Q: The site on this target includes its only tryptophan, on a loop between helices. The protein is the excreted virulence factor EspC from Micromonospora, and the design is an 86-residue minibinder with two helices.

The target sequence is MARVVDPDGLRDAGTNLQDVSDRFLTELRTFLTDLQGFGAPWGGDDIGSLIGAACEEVTAYAAECFESAIEELGVVGVDLNRMAHLIDEDERAVAERLAGLGQQLG

The starting binder is MKKIKEILESAYELVAAFINYGKEYLEKEQKEAMEILKEQRKNTNSKVIKNIYKEAIEELEEKMEKAKKKLSEEEEKAKKKLEKLS

Co-folded model of the target and the binder:
């Protein structure tokens, strides 16, 4: 019988989620940099500039929401890696107790 | 005055399009993450590990829904801010 609990899959999933998060975050930041000159079909006069500033403020806050959501996925990946580590430690502790018991009985 | 109103409506439409694009972008990320988790869940015989994947899937779904709500609230704020300029 193979391992009852195999944390390697959890570790792989955790790493892959972190990689997805990192890739999506990098791509988003590149896209947002390209949009910093978010153009004004509304013109460059005083009224057009005021409208542009309001749009920029809202889109900046929305972008922070995008980044936060992407980073939370990475946190789930970190948590999966942490769970894999705890399972490894628990299995090692059980193996040591069983080895000690076998020696005592043997 | 009519021209200013038309410009404000176009500005709102651009902000709404940006927010909608962001929602679709987050859905793409969620889809990739869900595929990873669901595939790993199928590949384990451990009930404990299957449950860990189930809880991670549910957490990602909840986080995505909260993000979409927050983005919808920002879209409404944009509408109100632009209406103040008219």
């Amino acid at each position: 019988m193979a391992r009852v609990v195999d944390p390697d899959g959890l570790r792989d999933a955790g790493t892959n989620l972190q990689d997805v998060s990192d890739r999506f975050l990098t791509e988003l930041r590149t896209f947002l940099t390209d949009l910093q000159g978010f153009g004004a079909p509304w013109g460059g006069d005083d009224i057009g500039s005021l409208i542009g500033a309001a749009c920029e403020e809202v889109t900046a806050y929305a972008a922070e929401c995008f980044e936060s959501a992407i980073e939370e996925l990475g946190v789930v990946g970190v948590d999966l890696n942490r769970m894999a580590h705890l399972i490894d430690e628990d299995e090692r502790a059980v193996a040591e107790r069983l080895a000690g018991l076998g020696q005592q009985l043997g | 005055m009519k021209k200013i109103k038309e410009i404000l409506e176009s500005a709102y439409e651009l902000v709404a399009a940006f927010i909608n694009y962001g929602k679709e972008y987050l859905e793409k990320e969620q889809k990739e993450a869900m595929e990873i988790l669901k595939e790993q869940r199928k590949n384990t015989n451990s009930k404990v590990i299957k449950n860990i994947y189930k809880e991670a899937i549910e957490e990602l779904e909840e986080k995505m829904e909260k993000a979409k709500k927050k983005l919808s609230e920002e879209e409404e704020k944009a509408k109100k801010k632009l209406e103040k300029l008219s």

What kind of evidence is there?

A: All structures and outcomes here are computed predictions, and none is a measurement. Each step makes replacements in the parent sequence, the best binder so far, and is compared with it.

Q: Would valine in place of Phe18 and serine in place of Gln40, both in the binder's first helix, leave binding unaffected?

A: Yes, predicted binding is essentially unaffected, so the parent sequence stays. Phe18 lies against the target's Phe31, Leu32, Leu35, Thr59 and Phe66, while the smaller valine reaches only Leu35 and Thr59. Serine gives up target Gly9 and just grazes Ala13. The contacts do not explain why these losses cost so little.

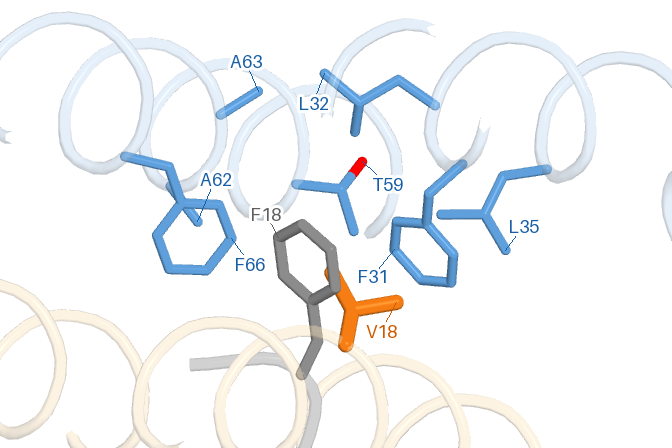
Valine (orange) in place of Phe18 (gray), with target residues in blue, including Phe31, Leu35, Thr59 and Phe66. Dashes in these pictures mark polar contacts in a single prediction; a bond that most other predictions lack is treated as absent in the text.

Q: Methionine in place of Leu26 in the first helix, with proline in place of Leu71 in the second, would impair recognition. True?

A: Not true; modelled recognition stays steady, and neither is kept. Both retain the old contacts, with methionine adding target Phe66 and proline adding Cys65, while binder Lys81 loses its salt bridge to target Glu57. Proline usually strains a helix, so this tolerance deserves caution.

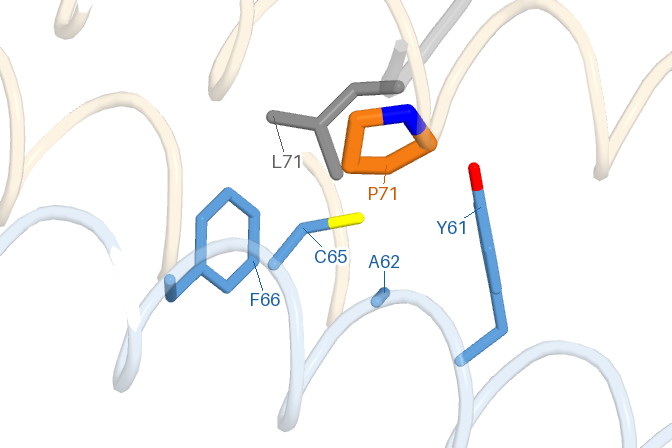
Proline in place of Leu71, beside target Tyr61, Ala62, Cys65 and Phe66.

Q: What is the expected outcome of isoleucine in place of Leu26 and lysine in place of Glu32, both in the first helix?

A: Probably greatly diminished binding, and the pair is dropped. The variant cannot be placed reliably on the target, so its contacts are unknown. In the parent sequence, Leu26 touches target Ala69 and Ile70, and Glu32 forms a salt bridge with target Arg23. Lysine may repel that arginine, and branched isoleucine may fit poorly, but their effects cannot be separated.

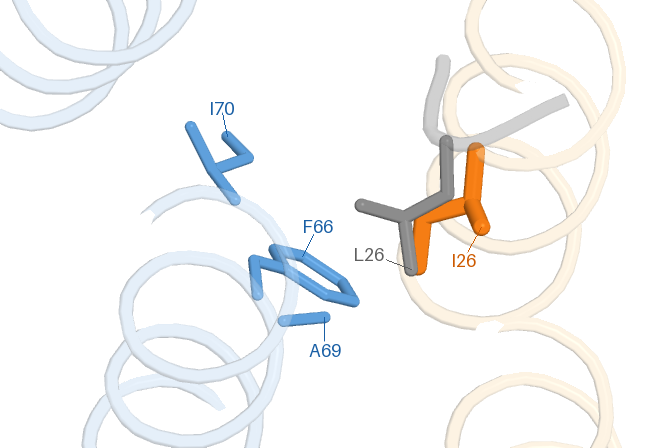
Isoleucine in place of Leu26, laid onto the earlier design's pose beside target Phe66, Ala69 and Ile70.

Q: Would you expect phenylalanine in place of Tyr21, in the first helix, to help the binder engage?

A: Yes, it is predicted to help, and Phe21 enters the parent sequence. Either ring rests against target Phe31. Removing the hydroxyl may suit that nonpolar neighbour, though the unchanged contact does not itself explain the gain.

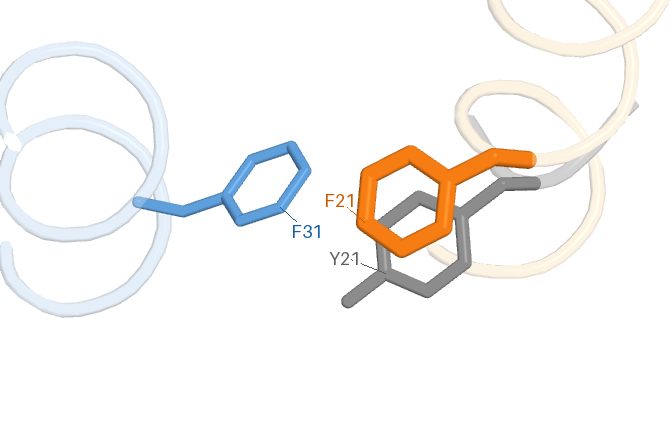
Phenylalanine in place of Tyr21, beside target Phe31.

Q: How is the thermodynamic favourability of binding affected by asparagine in place of Ile7 and leucine in place of Tyr25, in the first helix?

A: It is computed to be about the same, so neither is adopted. Asparagine leaves target Ile51 for Trp42, hydrogen bonding to its backbone. Leucine stays against target Phe24 and Leu28 but loses Ile70 and the tyrosine's hydrogen bonds to Glu27 and the Phe24 backbone. Gains and losses may offset each other.

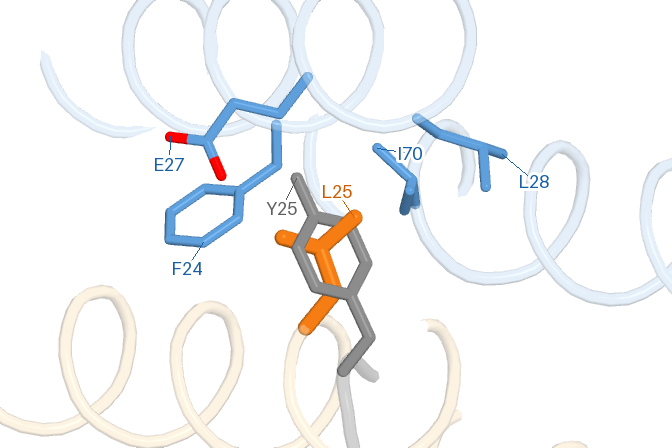
Leucine in place of Tyr25, with target Phe24, Glu27, Leu28 and Ile70.

Q: Is it true that leucine in place of Tyr25 and leucine in place of Glu29, a turn apart, would leave binding unaffected?

A: Yes, essentially unaffected in the prediction, and the parent sequence stands. Leu25 again lacks the tyrosine's hydrogen bonds. Leu29 meets the same target residues as the glutamate, Phe24, Ile70 and Leu73, and a better match to that oily patch might balance the loss.

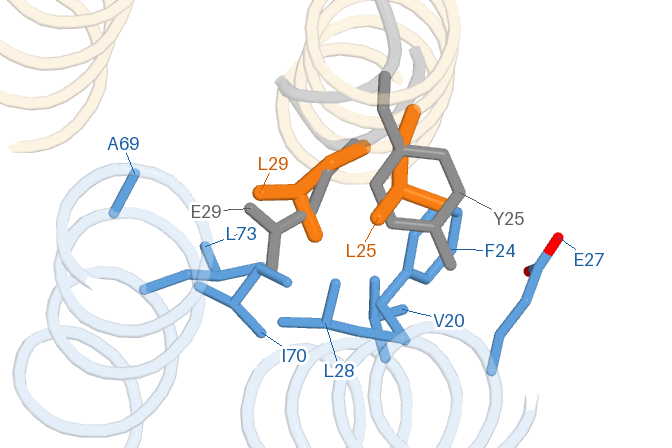
Leucines in place of Tyr25 and Glu29, near target Phe24, Glu27, Ile70 and Leu73.

Q: Valine in place of Leu8, early in the first helix, with leucine in place of Glu29 would impair recognition. True?

A: Not true; predicted recognition improves, and both join Phe21 in the parent sequence. Val8 touches target Ile51, whereas Leu8 has no consistent partner in the outgoing parent. Leu29 again removes a charge from beside target Phe24, Ile70 and Leu73, this time with binder Tyr25 intact. Better nonpolar packing is a plausible reason, but neither replacement appears alone, so the credit belongs to the pair.

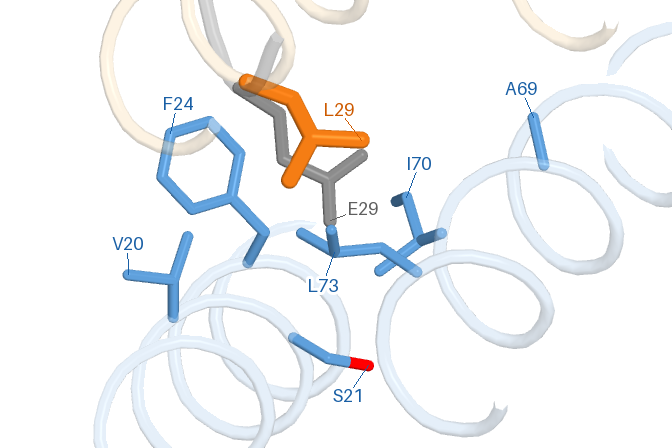
Leucine in place of Glu29, near target Val20, Phe24, Ile70 and Leu73.

Q: What outcome is expected from methionine in place of Leu14 and glutamate in place of Gln40, in the first helix?

A: Probably unchanged binding, so neither carries forward. Methionine leans on target Trp42 as leucine does, presumably because both are nonpolar and similar in size. Glutamate keeps the glutamine's contact with target Ala13 but loses Gly9.

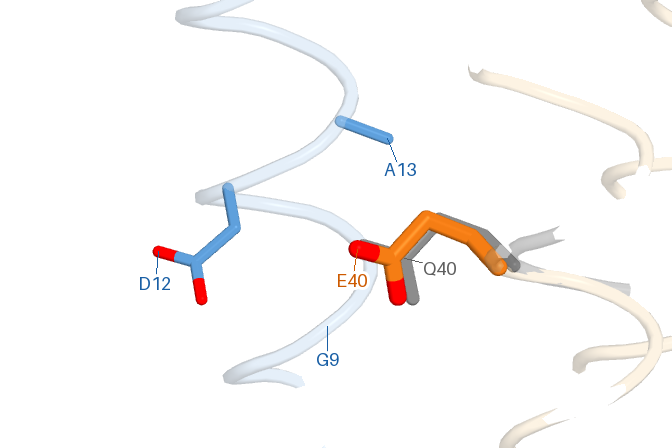
Glutamate in place of Gln40, beside target Gly9, Asp12 and Ala13.

Q: Would tyrosine in place of Val15, in the first helix, help the binder engage?

A: No, it is expected to hinder engagement, and valine stays. Val15 fits against target Cys55 and Val58, while tyrosine keeps only Val58. On the binder's other helix, Lys81 loses target Ala54 and Leu82 loses Cys55. This suggests that the ring is too bulky here and nudges the surfaces apart.

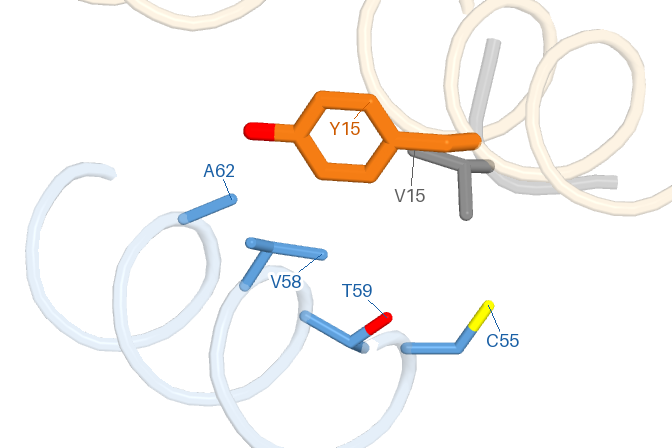
Tyrosine in place of Val15, with target Cys55, Val58, Thr59 and Ala62.

Q: How does isoleucine in place of Glu74, in the second helix, affect the favourability of binding?

A: It is unaffected in the prediction, and Glu74 remains. Isoleucine keeps the contact with target Tyr61 and adds Ala62, but the extra nonpolar contact seems to earn little here.

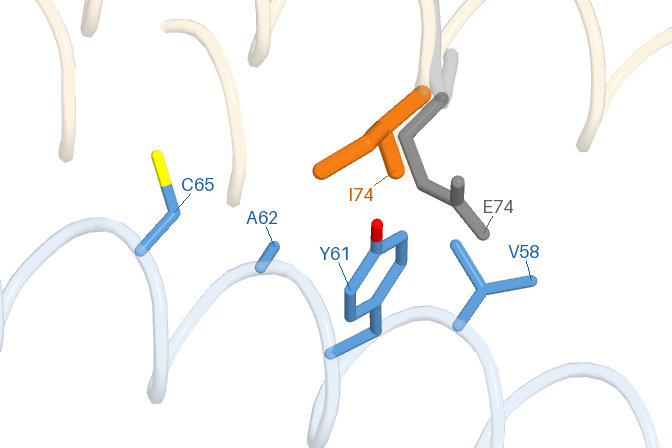
Isoleucine in place of Glu74, near target Val58, Tyr61, Ala62 and Cys65.

Q: Would tyrosine in place of Phe18 leave binding unaffected?

A: Yes, modelled binding is essentially the same, and phenylalanine stays. Tyrosine holds on to target Leu32, Leu35, Thr59, Ala62 and Phe66, loses Phe31, and hydrogen bonds to the Thr59 backbone. That bond may repay the cost of bringing a hydroxyl into a greasy pocket.

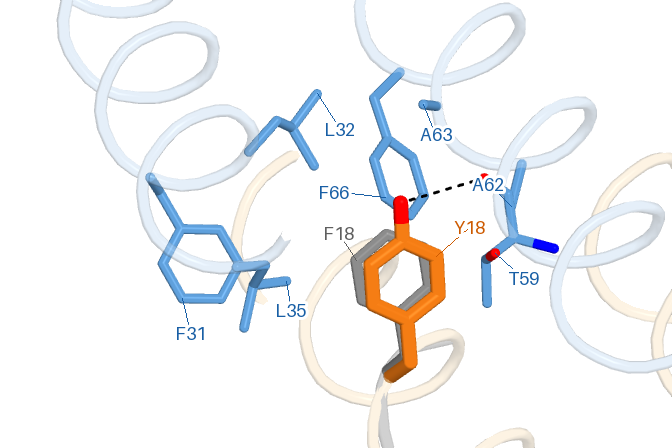
Tyrosine in place of Phe18, among target Phe31, Leu32, Leu35, Thr59 and Phe66.

Q: Histidine in place of Phe18 would impair recognition. True?

A: True, recognition is predicted to suffer, and histidine is not kept. Where phenylalanine spans the pocket, histidine only brushes target Leu35 and Thr59. Binder Val8, Val15 and Tyr25 lose contacts too. Since the smaller valine is tolerated here in an earlier paired step, the ring's polarity is a likelier cause than its size.

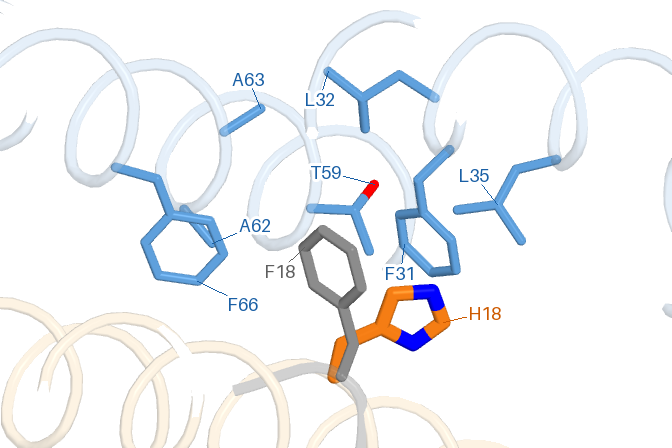
Histidine in place of Phe18, among target Phe31, Leu32, Leu35, Thr59 and Phe66.

Q: What is the expected outcome of isoleucine in place of Glu74 with leucine in place of Lys81, both in the second helix?

A: Probably unchanged binding, leaving the parent sequence as it is. Isoleucine again touches target Tyr61 and Ala62. Leucine keeps the lysine's contact with target Ala54 but cannot form its salt bridge to Glu57, which suggests that the bridge is dispensable.

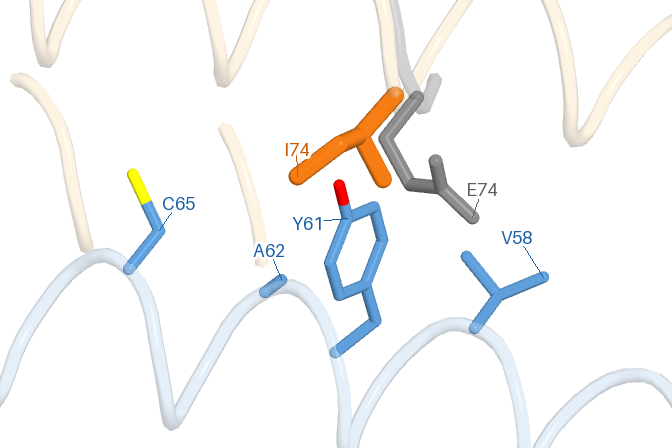
Isoleucine in place of Glu74, beside target Val58, Tyr61, Ala62 and Cys65.

Q: Would you expect asparagine in place of Ile7, on its own, to help?

A: No, predicted engagement seems unaffected, and Ile7 stays. The isoleucine rests on target Ile51, whereas asparagine merely skims Ile51 and Trp42, without the hydrogen bond it makes in the paired step. This position near the binder's end apparently contributes little.

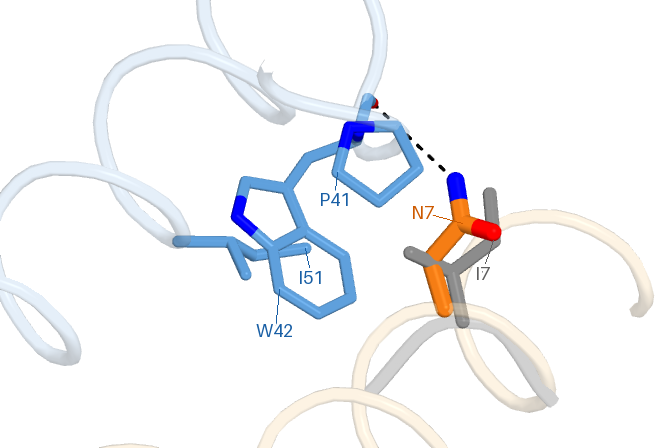
Asparagine in place of Ile7, near target Pro41, Trp42 and Ile51.

Q: What does serine in place of Lys28, in the first helix, do to the favourability of binding?

A: The computed favourability holds level, so lysine is retained. Both residues touch target Phe24, and neither the long chain nor its charge seems necessary for that.

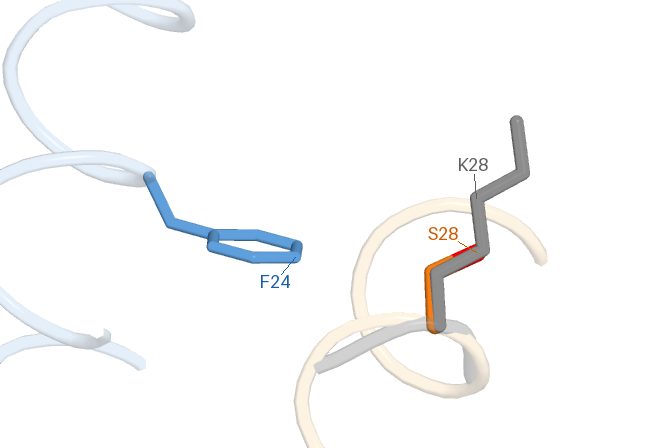
Serine in place of Lys28, beside target Phe24.

Q: Is binding unaffected by leucine in place of Ile49, early in the second helix, together with isoleucine in place of Glu74?

A: Yes, essentially so in the prediction, and neither is adopted. Leu49 keeps target Val5 and Leu10 but lets go of Asp6, while Ile74 adds target Ala62 as before. Either isomer at binder position 49 appears to cover the nonpolar neighbours adequately.

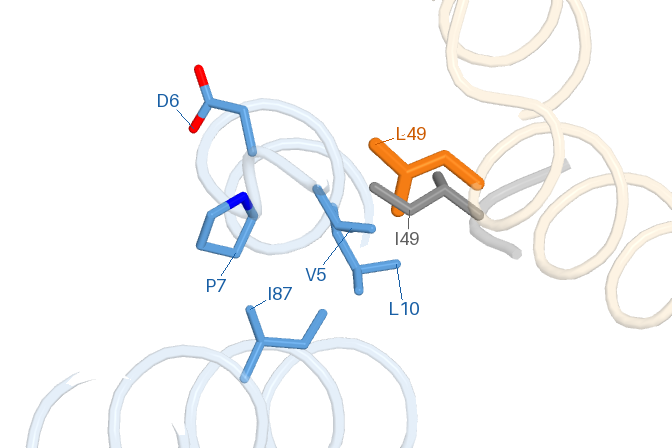
Leucine in place of Ile49, with target Val5, Asp6, Pro7 and Leu10.

Q: Phenylalanine in place of Tyr53, in the second helix, would impair recognition. True?

A: Not true; predicted recognition stays steady, and tyrosine remains. Its hydrogen bonds to the backbone of target Gly9 and Leu10 vanish with the hydroxyl, but phenylalanine lies against Gly9 and Ala13 as well as Leu10. The broader packing may compensate.

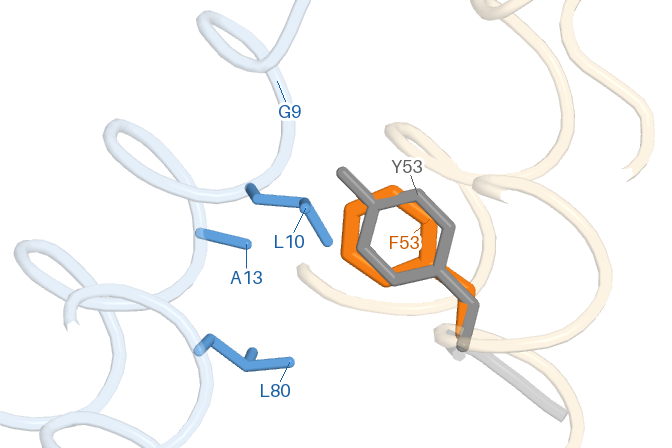
Phenylalanine in place of Tyr53, near target Gly9, Leu10, Ala13 and Leu80.

Q: What is expected from tyrosine in place of Leu85, at the end of the second helix?

A: Probably unchanged binding, so leucine stays. Both side chains meet target Leu50 and Ile51, and the helix end may leave room for the larger ring.

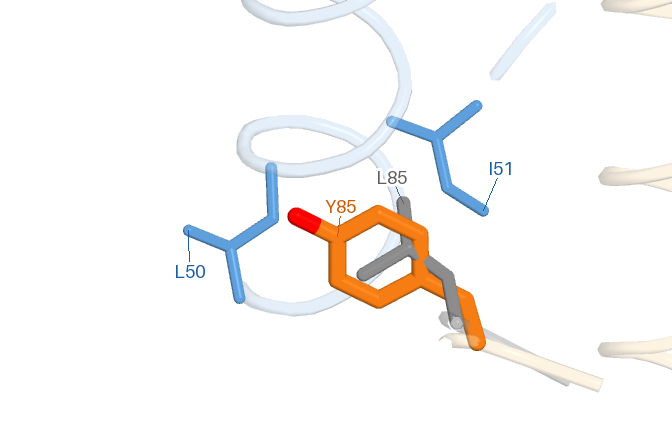
Tyrosine in place of Leu85, beside target Leu50 and Ile51.

Q: Would glutamate in place of Gln30, in the first helix, with leucine in place of Lys81 help engagement?

A: No, modelled engagement seems unaffected, and neither is kept. Binder position 30 has no lasting contact with the target as either residue. Leu81 again keeps target Ala54 and gives up the Glu57 salt bridge at no evident cost.

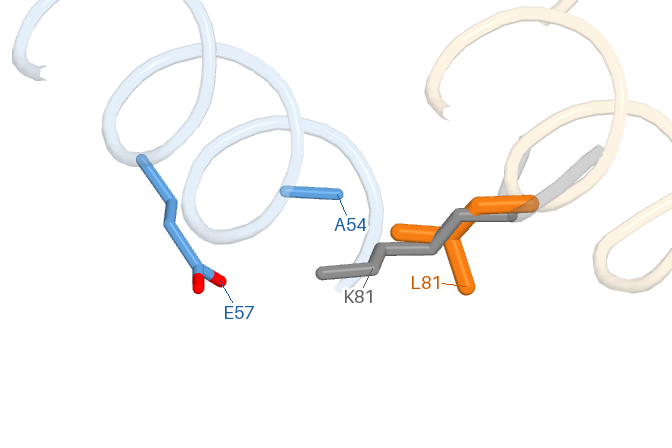
Leucine in place of Lys81, beside target Ala54 and Glu57.

Q: Which design comes out best overall?

A: The one with valine in place of Leu8, phenylalanine in place of Tyr21 and leucine in place of Glu29. It is predicted to bind better than the starting design, and its interface is modelled with confidence.

Its sequence is MKKIKEIVESAYELVAAFINFGKEYLEKLQKEAMEILKEQRKNTNSKVIKNIYKEAIEELEEKMEKAKKKLSEEEEKAKKKLEKLS

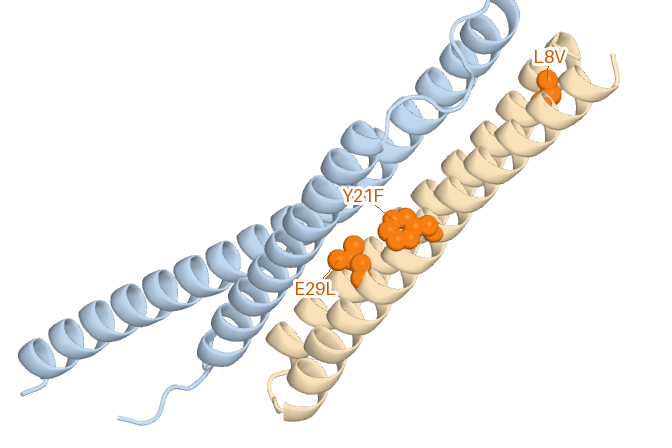
The whole final complex, with the target pale blue, the binder pale orange, and the changed side chains Val8, Phe21 and Leu29 as orange spheres.

Q: What does this target want from a binder?

A: The predictions favour a long, mostly nonpolar face. At its centre, binder Phe18 or a tyrosine fills the pocket around target Leu35, Thr59 and Phe66, although valine is tolerated in a paired step. Binder position 21 prefers phenylalanine to tyrosine against target Phe31, and position 15 suits a compact valine against target Cys55 and Val58. Binder Val8 and Leu29 are favoured together, the first beside target Ile51 and the second on Phe24, Ile70 and Leu73.

Binder positions 7, 28, 53, 74, 81 and 85 accept the alternatives tried, and neither extra contacts nor hydrogen bonds there guarantee a predicted gain. The predictions argue against a bulky ring at position 15, histidine at 18, and isoleucine at 26 combined with lysine at 32. Keeping binder Glu32 opposite target Arg23 is therefore prudent, though that salt bridge's own contribution remains an inference.